Researcher: A binder gains by burying greasy side chains, but every polar group it strips of water needs a new partner. This largely helical site on the pullulanase secretion protein PulS, from Enterobacterales, presents both kinds of chemistry.

The target is: MRGLMLLTAVVPLMLVGCQQATTPVTPLTQASQAHQIASLIAGTRYLKNQCAYPGLPADGQIELAAYKAADRRGWQLTSGVAERSEQLYQQLLHDATPQAIQCQEFRQLLQPFITTLPKA

The starting nanobody is: QLQLVESGGGLVQAGGSMRLSCAASGTGNSLSIGWHRQAPGKQRELVARIILFFTKYDDSVKGRFTISRDNTKNTVYLQMNSLKVEDTAVYYCAAKGSPPNDPRVVKSYWGQGTQVTVSS

Computed backbone of the complex, before any changes:
Amino acid sequence: MRGLMLLTAVVPLMLVGCQQATTPVTPLTQASQAHQIASLIAGTRYLKNQCAYPGLPADGQIELAAYKAADRRGWQLTSGVAERSEQLYQQLLHDATPQAIQCQEFRQLLQPFITTLPKA
Amino acid sequence: QLQLVESGGGLVQAGGSMRLSCAASGTGNSLSIGWHRQAPGKQRELVARIILFFTKYDDSVKGRFTISRDNTKNTVYLQMNSLKVEDTAVYYCAAKGSPPNDPRVVKSYWGQGTQVTVSS
Repeated sequence: MRGLMLLTAVVPLMLVGCQQATTPVTPLTQASQAHQIASLIAGTRYLKNQCAYPGLPADGQIELAAYKAADRRGWQLTSGVAERSEQLYQQLLHDATPQAIQCQEFRQLLQPFITTLPKA
Repeated sequence: QLQLVESGGGLVQAGGSMRLSCAASGTGNSLSIGWHRQAPGKQRELVARIILFFTKYDDSVKGRFTISRDNTKNTVYLQMNSLKVEDTAVYYCAAKGSPPNDPRVVKSYWGQGTQVTVSS
């Protein structure tokens, strides 16, 4: 009838380890994150405008989806992503790779991102 | 004109690792740079290609080779791990580009090649 001796054990062992297991974000990591998001935007705009890929939404929706993908990954993007994406888009327009080859490659590479876009 | 210079080749034992570098210089940048190889008695084949941050690999090297780019140095790397005797070849860096005076012409630019020999 006396058997409820709960060992008030142990400090909360899950409290700090699980919550604090995140690695610090460095400036180089943030630059890489911004470049990836800018590349998603630029590559998808290239598919829409140069490759006539059907069903892609307006540029603003492409950008919003890319920023949402960054948010889902816990990324804090710098303020220069839109400018970087325009720079990359202009570089793609002047890239010497034949457009048909570029379009074929981006259709395959961007599929995981494209599937997250609203249909136009 | 765009010039490509490979470095890092040599002799390595099977199971070993090696990193190749491709430094690009001159006019006519390309966002698409790749590595090809030619084994004795075989045709030149694509090994790996990078476009922006997207990568593509031949099936024979997936999981063993990694292509990367240093955006600040216009340099592309091929990290080769778990090397096999079958990887013995001359490795070429290649890019597509246009002459400065005619952006509609597409030319392929090749480095001199670097020998990779994998001994058993």

Modeller: All structures and outcomes here are computed rather than measured, with binding effects inferred from modelled complexes. Numbering runs sequentially along each chain, without an antibody scheme.

Researcher: Take F53Q with T55R, in CDR2. Binder Phe53 rests against target Gln36 and Ser39, while Thr55 has no regular partner.

Modeller: The pair is predicted to be harmful, leaving no reliable binding pose. Either mutation could be responsible, and the starting design remains the incumbent.

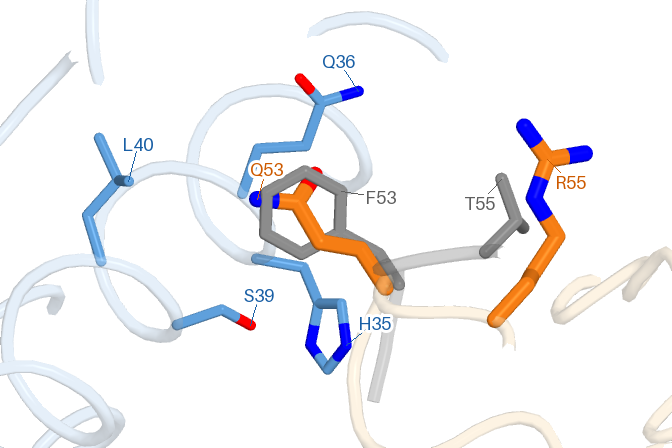
F53Q and T55R near target His35, Gln36, Ser39 and Leu40, with old side chains gray, new ones orange and target residues blue. The close-ups each come from a single predicted structure, whose polar contacts are dashed; some don't hold up in repeat predictions, and the text doesn't count them.

Researcher: What about K56N? Binder Lys56 has no consistent contact with the target.

Modeller: It is predicted to be harmful, and the nanobody's placement becomes uncertain. The lysine's contacts don't explain why.

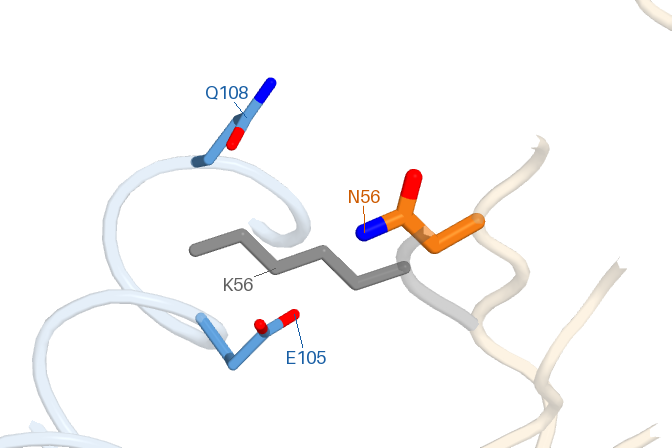
K56N beside target Glu105 and Gln108.

Researcher: And T55S, trimming the binder's unengaged Thr55?

Modeller: That is predicted to be harmless, but no gain, so the incumbent stays. Ser55 also lacks a partner, although the pose shifts and binder Ser30 gains a hydrogen bond to target Thr97.

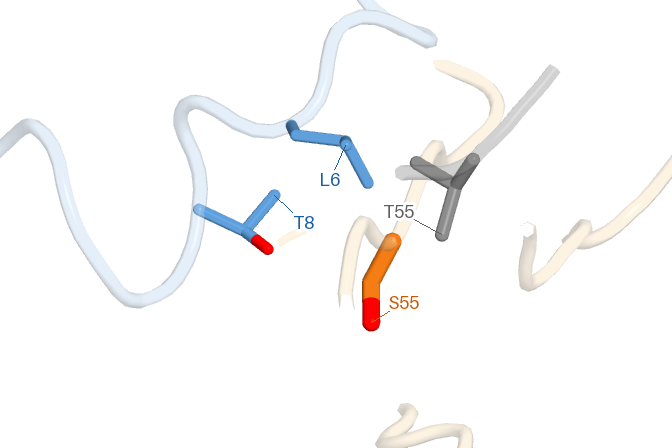
T55S with target Leu6 and Thr8.

Researcher: L31D comes with R49L. In CDR1, Leu31 lies against target Gln91 and Leu92, with a backbone hydrogen bond to Asp95. In CDR2, Arg49 forms a salt bridge with target Glu105.

Modeller: Together they are predicted to be harmful, and no convincing pose emerges. Placing a carboxylate near target Asp95 could be costly, as could losing the salt bridge.

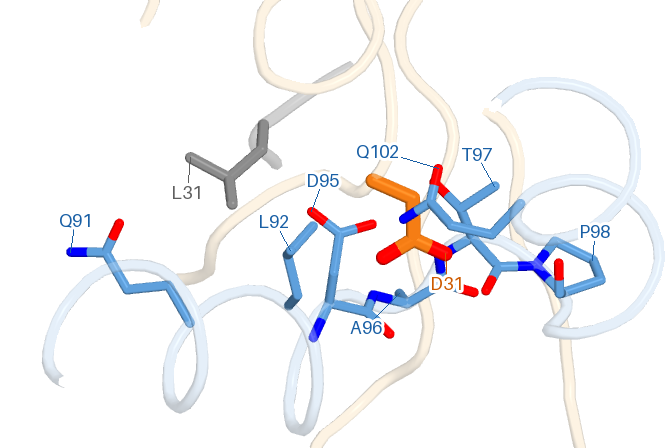
L31D laid onto the earlier pose, near target Gln91, Leu92 and Asp95.

Researcher: How do S32Y and L52Y fare? Binder Ser32 grazes target Asp95 and Thr97, and binder Leu52 meets target Leu92.

Modeller: This design is predicted to be harmful, with no dependable pose. Two bulky phenols may crowd the interface, though their effects can't be separated.

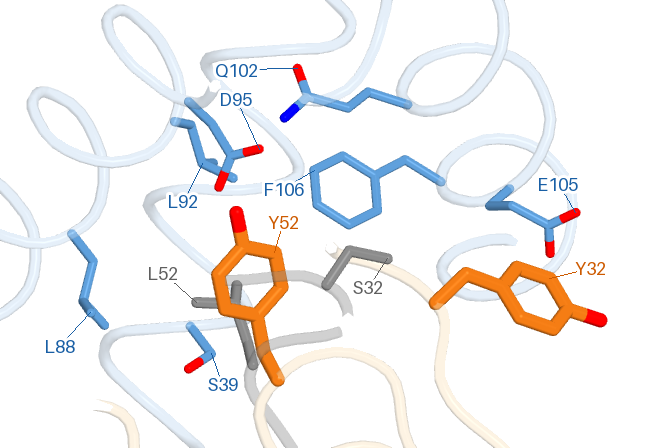
S32Y and L52Y among target Leu88, Leu92, Asp95 and Phe106.

Researcher: Consider I51E with V106F. Binder Ile51 sits against target Glu105 and Phe106, while Val106, in CDR3, makes no lasting contact.

Modeller: The combination is predicted to be harmful, and the pose is unresolved. A glutamate facing an acid and an aromatic ring is a plausible cause, but the added phenylalanine may contribute.

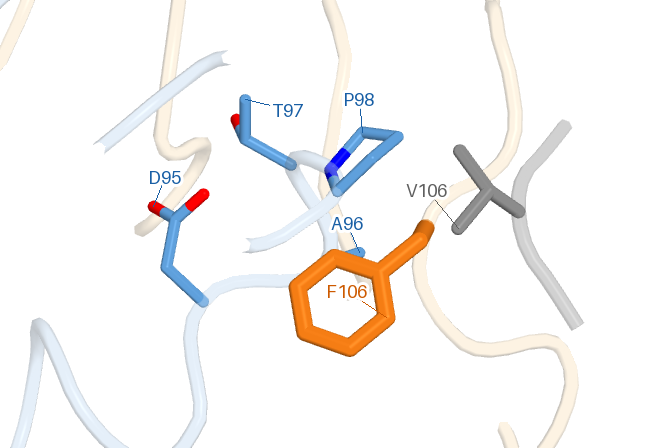
V106F laid onto the earlier pose, near target Asp95, Ala96, Thr97 and Pro98.

Researcher: What if R49Y alone replaces the arginine paired with target Glu105?

Modeller: It is predicted to be harmful, yielding no trustworthy pose. Tyrosine cannot supply the positive charge, which suggests that the salt bridge helps position the nanobody.

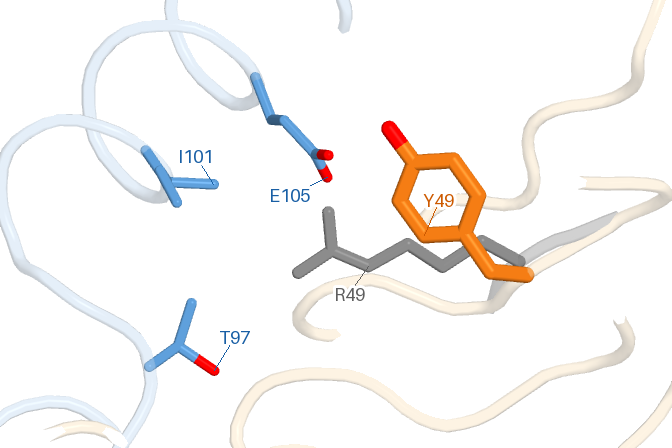
R49Y laid onto the earlier pose, near target Thr97, Ile101 and Glu105.

Researcher: L52F enlarges the binder leucine that touches target Leu92. Does that matter?

Modeller: It is predicted to be harmless, roughly matching the incumbent, and isn't kept. In a shifted pose, Phe52 reaches target Ser39, Leu88, Leu92 and Phe106. This mostly greasy patch seems to accept a ring without rewarding it.

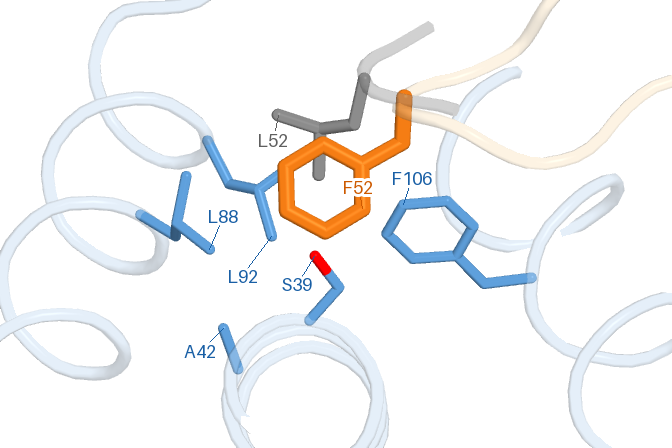
L52F among target Ser39, Leu88, Leu92 and Phe106.

Researcher: And V106I, lengthening the binder's unpartnered Val106?

Modeller: The prediction is a harmless, neutral change, so valine stays. Ile106 touches target Pro98 and Ile101, but this extra nonpolar contact apparently adds little.

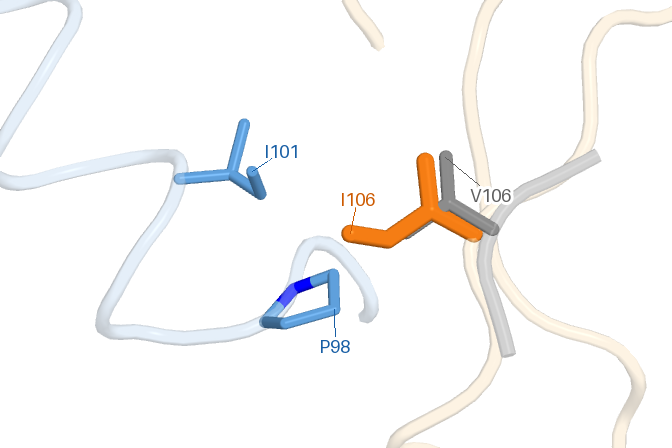
V106I near target Pro98 and Ile101, with the old binder laid onto the new pose.

Researcher: F53A removes the ring lying against target Gln36 and Ser39. What follows?

Modeller: It is predicted to be helpful, and this design becomes the incumbent. The pose shifts, with Ala53 still against Gln36 and its backbone hydrogen-bonding to Ser39. Binder Leu52 gains a backbone hydrogen bond to target His35 and contact with Leu88, while binder Lys56 replaces Ile51 against target Glu105. A smaller side chain probably lets the loop's backbone approach the helix.

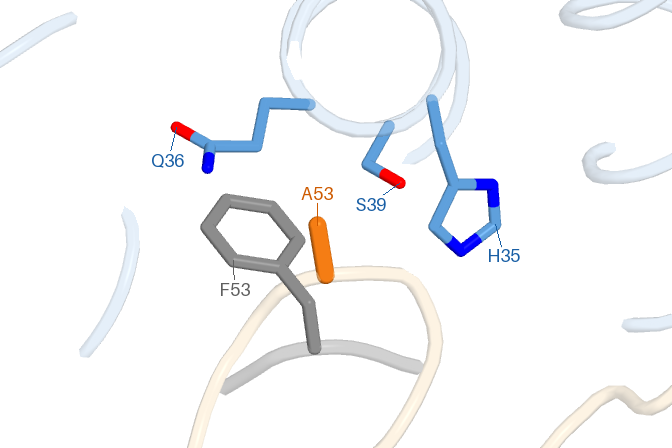
F53A beside target His35, Gln36 and Ser39.

Researcher: Then A53N puts an amide where alanine meets target Gln36 and Ser39.

Modeller: That is predicted to be harmful, so alanine stays. Asn53 touches target His35 and Gln36, but the pose moves and both new backbone bonds disappear, along with binder Leu52's contact with target Leu88. Binder Leu31 regains its bond to target Asp95, evidently not enough. Asparagine, like phenylalanine, may be too large here.

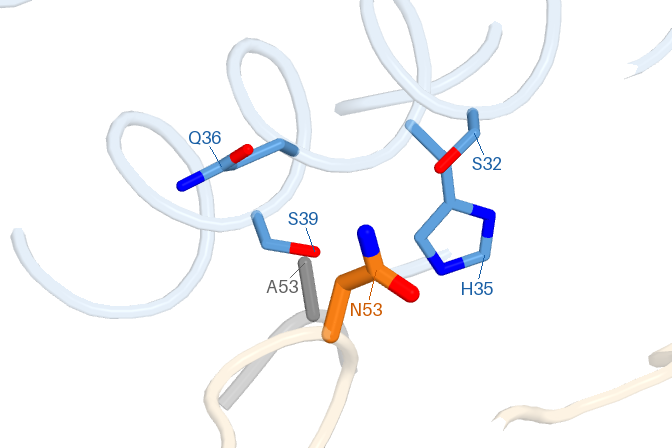
A53N near target Ser32, His35, Gln36 and Ser39.

Researcher: What about T55P with K56N? Binder Thr55 now brushes target Leu109, and binder Lys56 forms a salt bridge with target Glu105.

Modeller: The pair is predicted to be very helpful, and both are carried forward. Pro55 still only brushes Leu109, while Asn56 lies against Leu109 and Glu105, hydrogen-bonding to the latter. Binder Arg49, Asn71 and Ser98 gain hydrogen bonds to target Gln102, Ser32 and Gln91, respectively. Proline may stiffen the loop in a shape that suits asparagine. However, K56N alone was unfavorable on a design that also lacked F53A, so neither mutation earns sole credit.

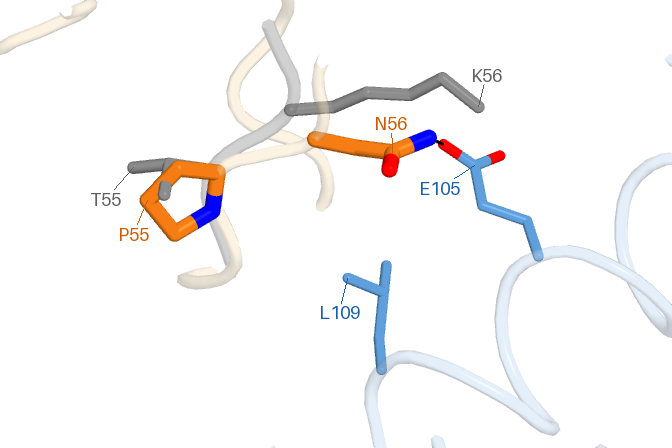
T55P and K56N beside target Glu105 and Leu109.

Researcher: S30I changes a CDR1 serine that has no stable target contact.

Modeller: The mutation is predicted to be helpful and joins the incumbent. Ile30 only skims target Gln91, so the contacts leave the gain largely unexplained.

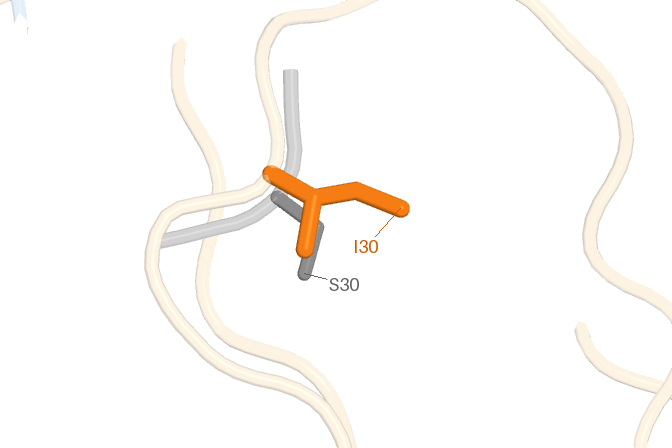
S30I, with no target residue close enough to be drawn.

Researcher: How about L31F with L52R? Binder Leu31 contacts target Gln91, Leu92 and Asp95. Binder Leu52 nestles among target Ser39, Leu88, Leu92 and Phe106, its backbone bonded to His35.

Modeller: They are predicted to be severely harmful, with no credible pose. Burying arginine's charge in that greasy patch is a likely problem, though Phe31 might also crowd its neighbours.

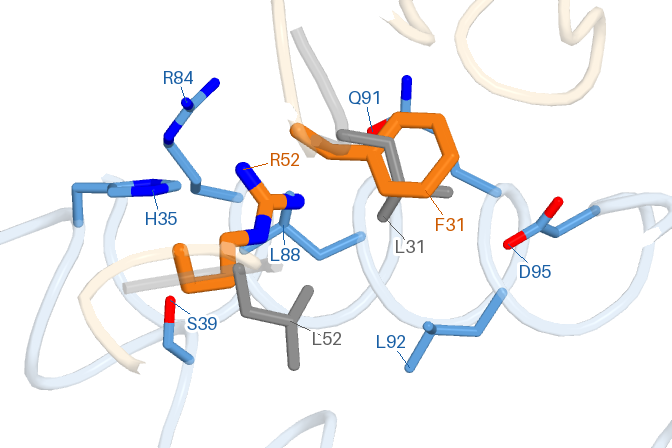
L31F and L52R laid onto the earlier pose, near target His35, Leu88, Gln91 and Leu92.

Researcher: And R49N with P103S? Binder Arg49 engages target Gln102 and Glu105, while Pro103, in CDR3, leans on target Gln87 and Gln90.

Modeller: A strongly harmful effect is predicted, and the nanobody can't be placed reliably. Asparagine lacks arginine's reach and charge, consistent with the other replacements there, but losing proline could also loosen CDR3.

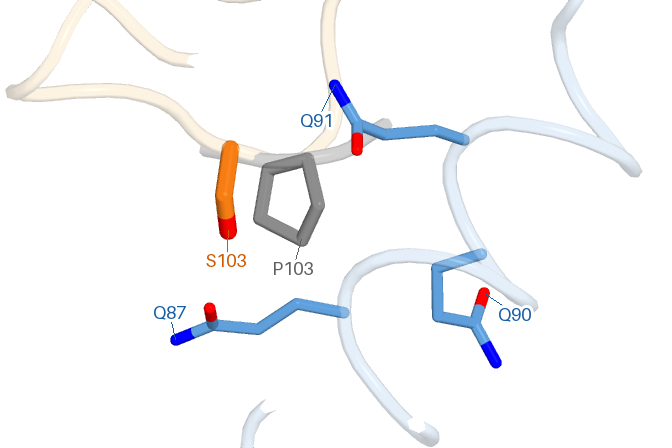
P103S laid onto the earlier pose, near target Gln87, Gln90 and Gln91.

Researcher: G97S adds a side chain to a CDR3 glycine in faint contact with target Gln91.

Modeller: It is predicted to be harmless, leaving the incumbent in place. Ser97 makes the same marginal contact, so there seems to be room but little to gain.

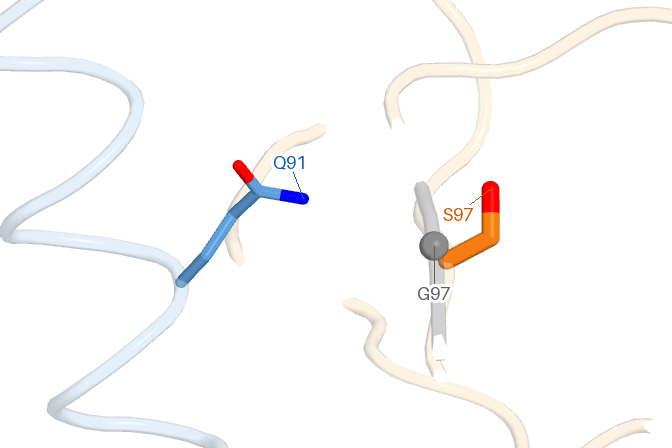
G97S beside target Gln91.

Researcher: Which design ranks highest overall?

Modeller: The one carrying S30I, F53A, T55P and K56N, which is predicted to bind far better than the start, with a confidently modelled interface.

Its sequence is: QLQLVESGGGLVQAGGSMRLSCAASGTGNILSIGWHRQAPGKQRELVARIILAFPNYDDSVKGRFTISRDNTKNTVYLQMNSLKVEDTAVYYCAAKGSPPNDPRVVKSYWGQGTQVTVSS

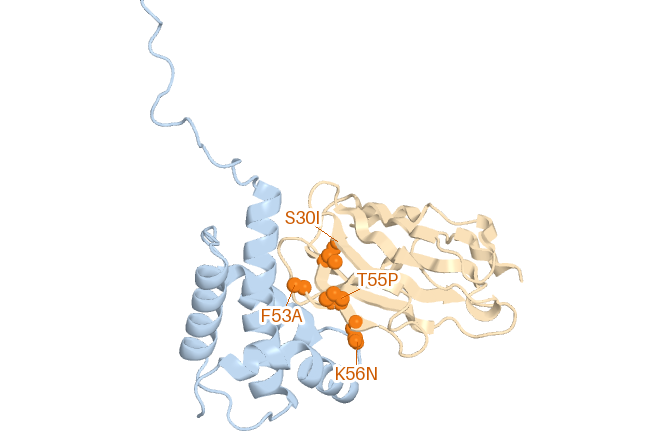
The final complex, with the target pale blue, the binder pale orange and side chains differing from the start as orange spheres.

Researcher: So what does this target want from a binder?

Modeller: The predictions favor a hydrophobic CDR2 core, with binder Ile51, Leu52 and Phe54 covering target Leu40, Leu88, Leu92, Phe106, Leu109 and Leu110. They favor a small residue at binder position 53, apparently permitting backbone bonds to target His35 and Ser39. Near target Glu105, they prefer the binder's long, positive Arg49, and Asn56 accompanied by Pro55. Binder Leu31 and CDR3 cover the target stretch from Gln87 to Thr97, where binder Lys96 pairs with target Asp95, and isoleucine is preferred to serine at binder position 30. The modelled results argue against replacing Arg49, enlarging Ala53 and, less certainly because those mutations came in pairs, putting charges at binder positions 31, 51 or 52.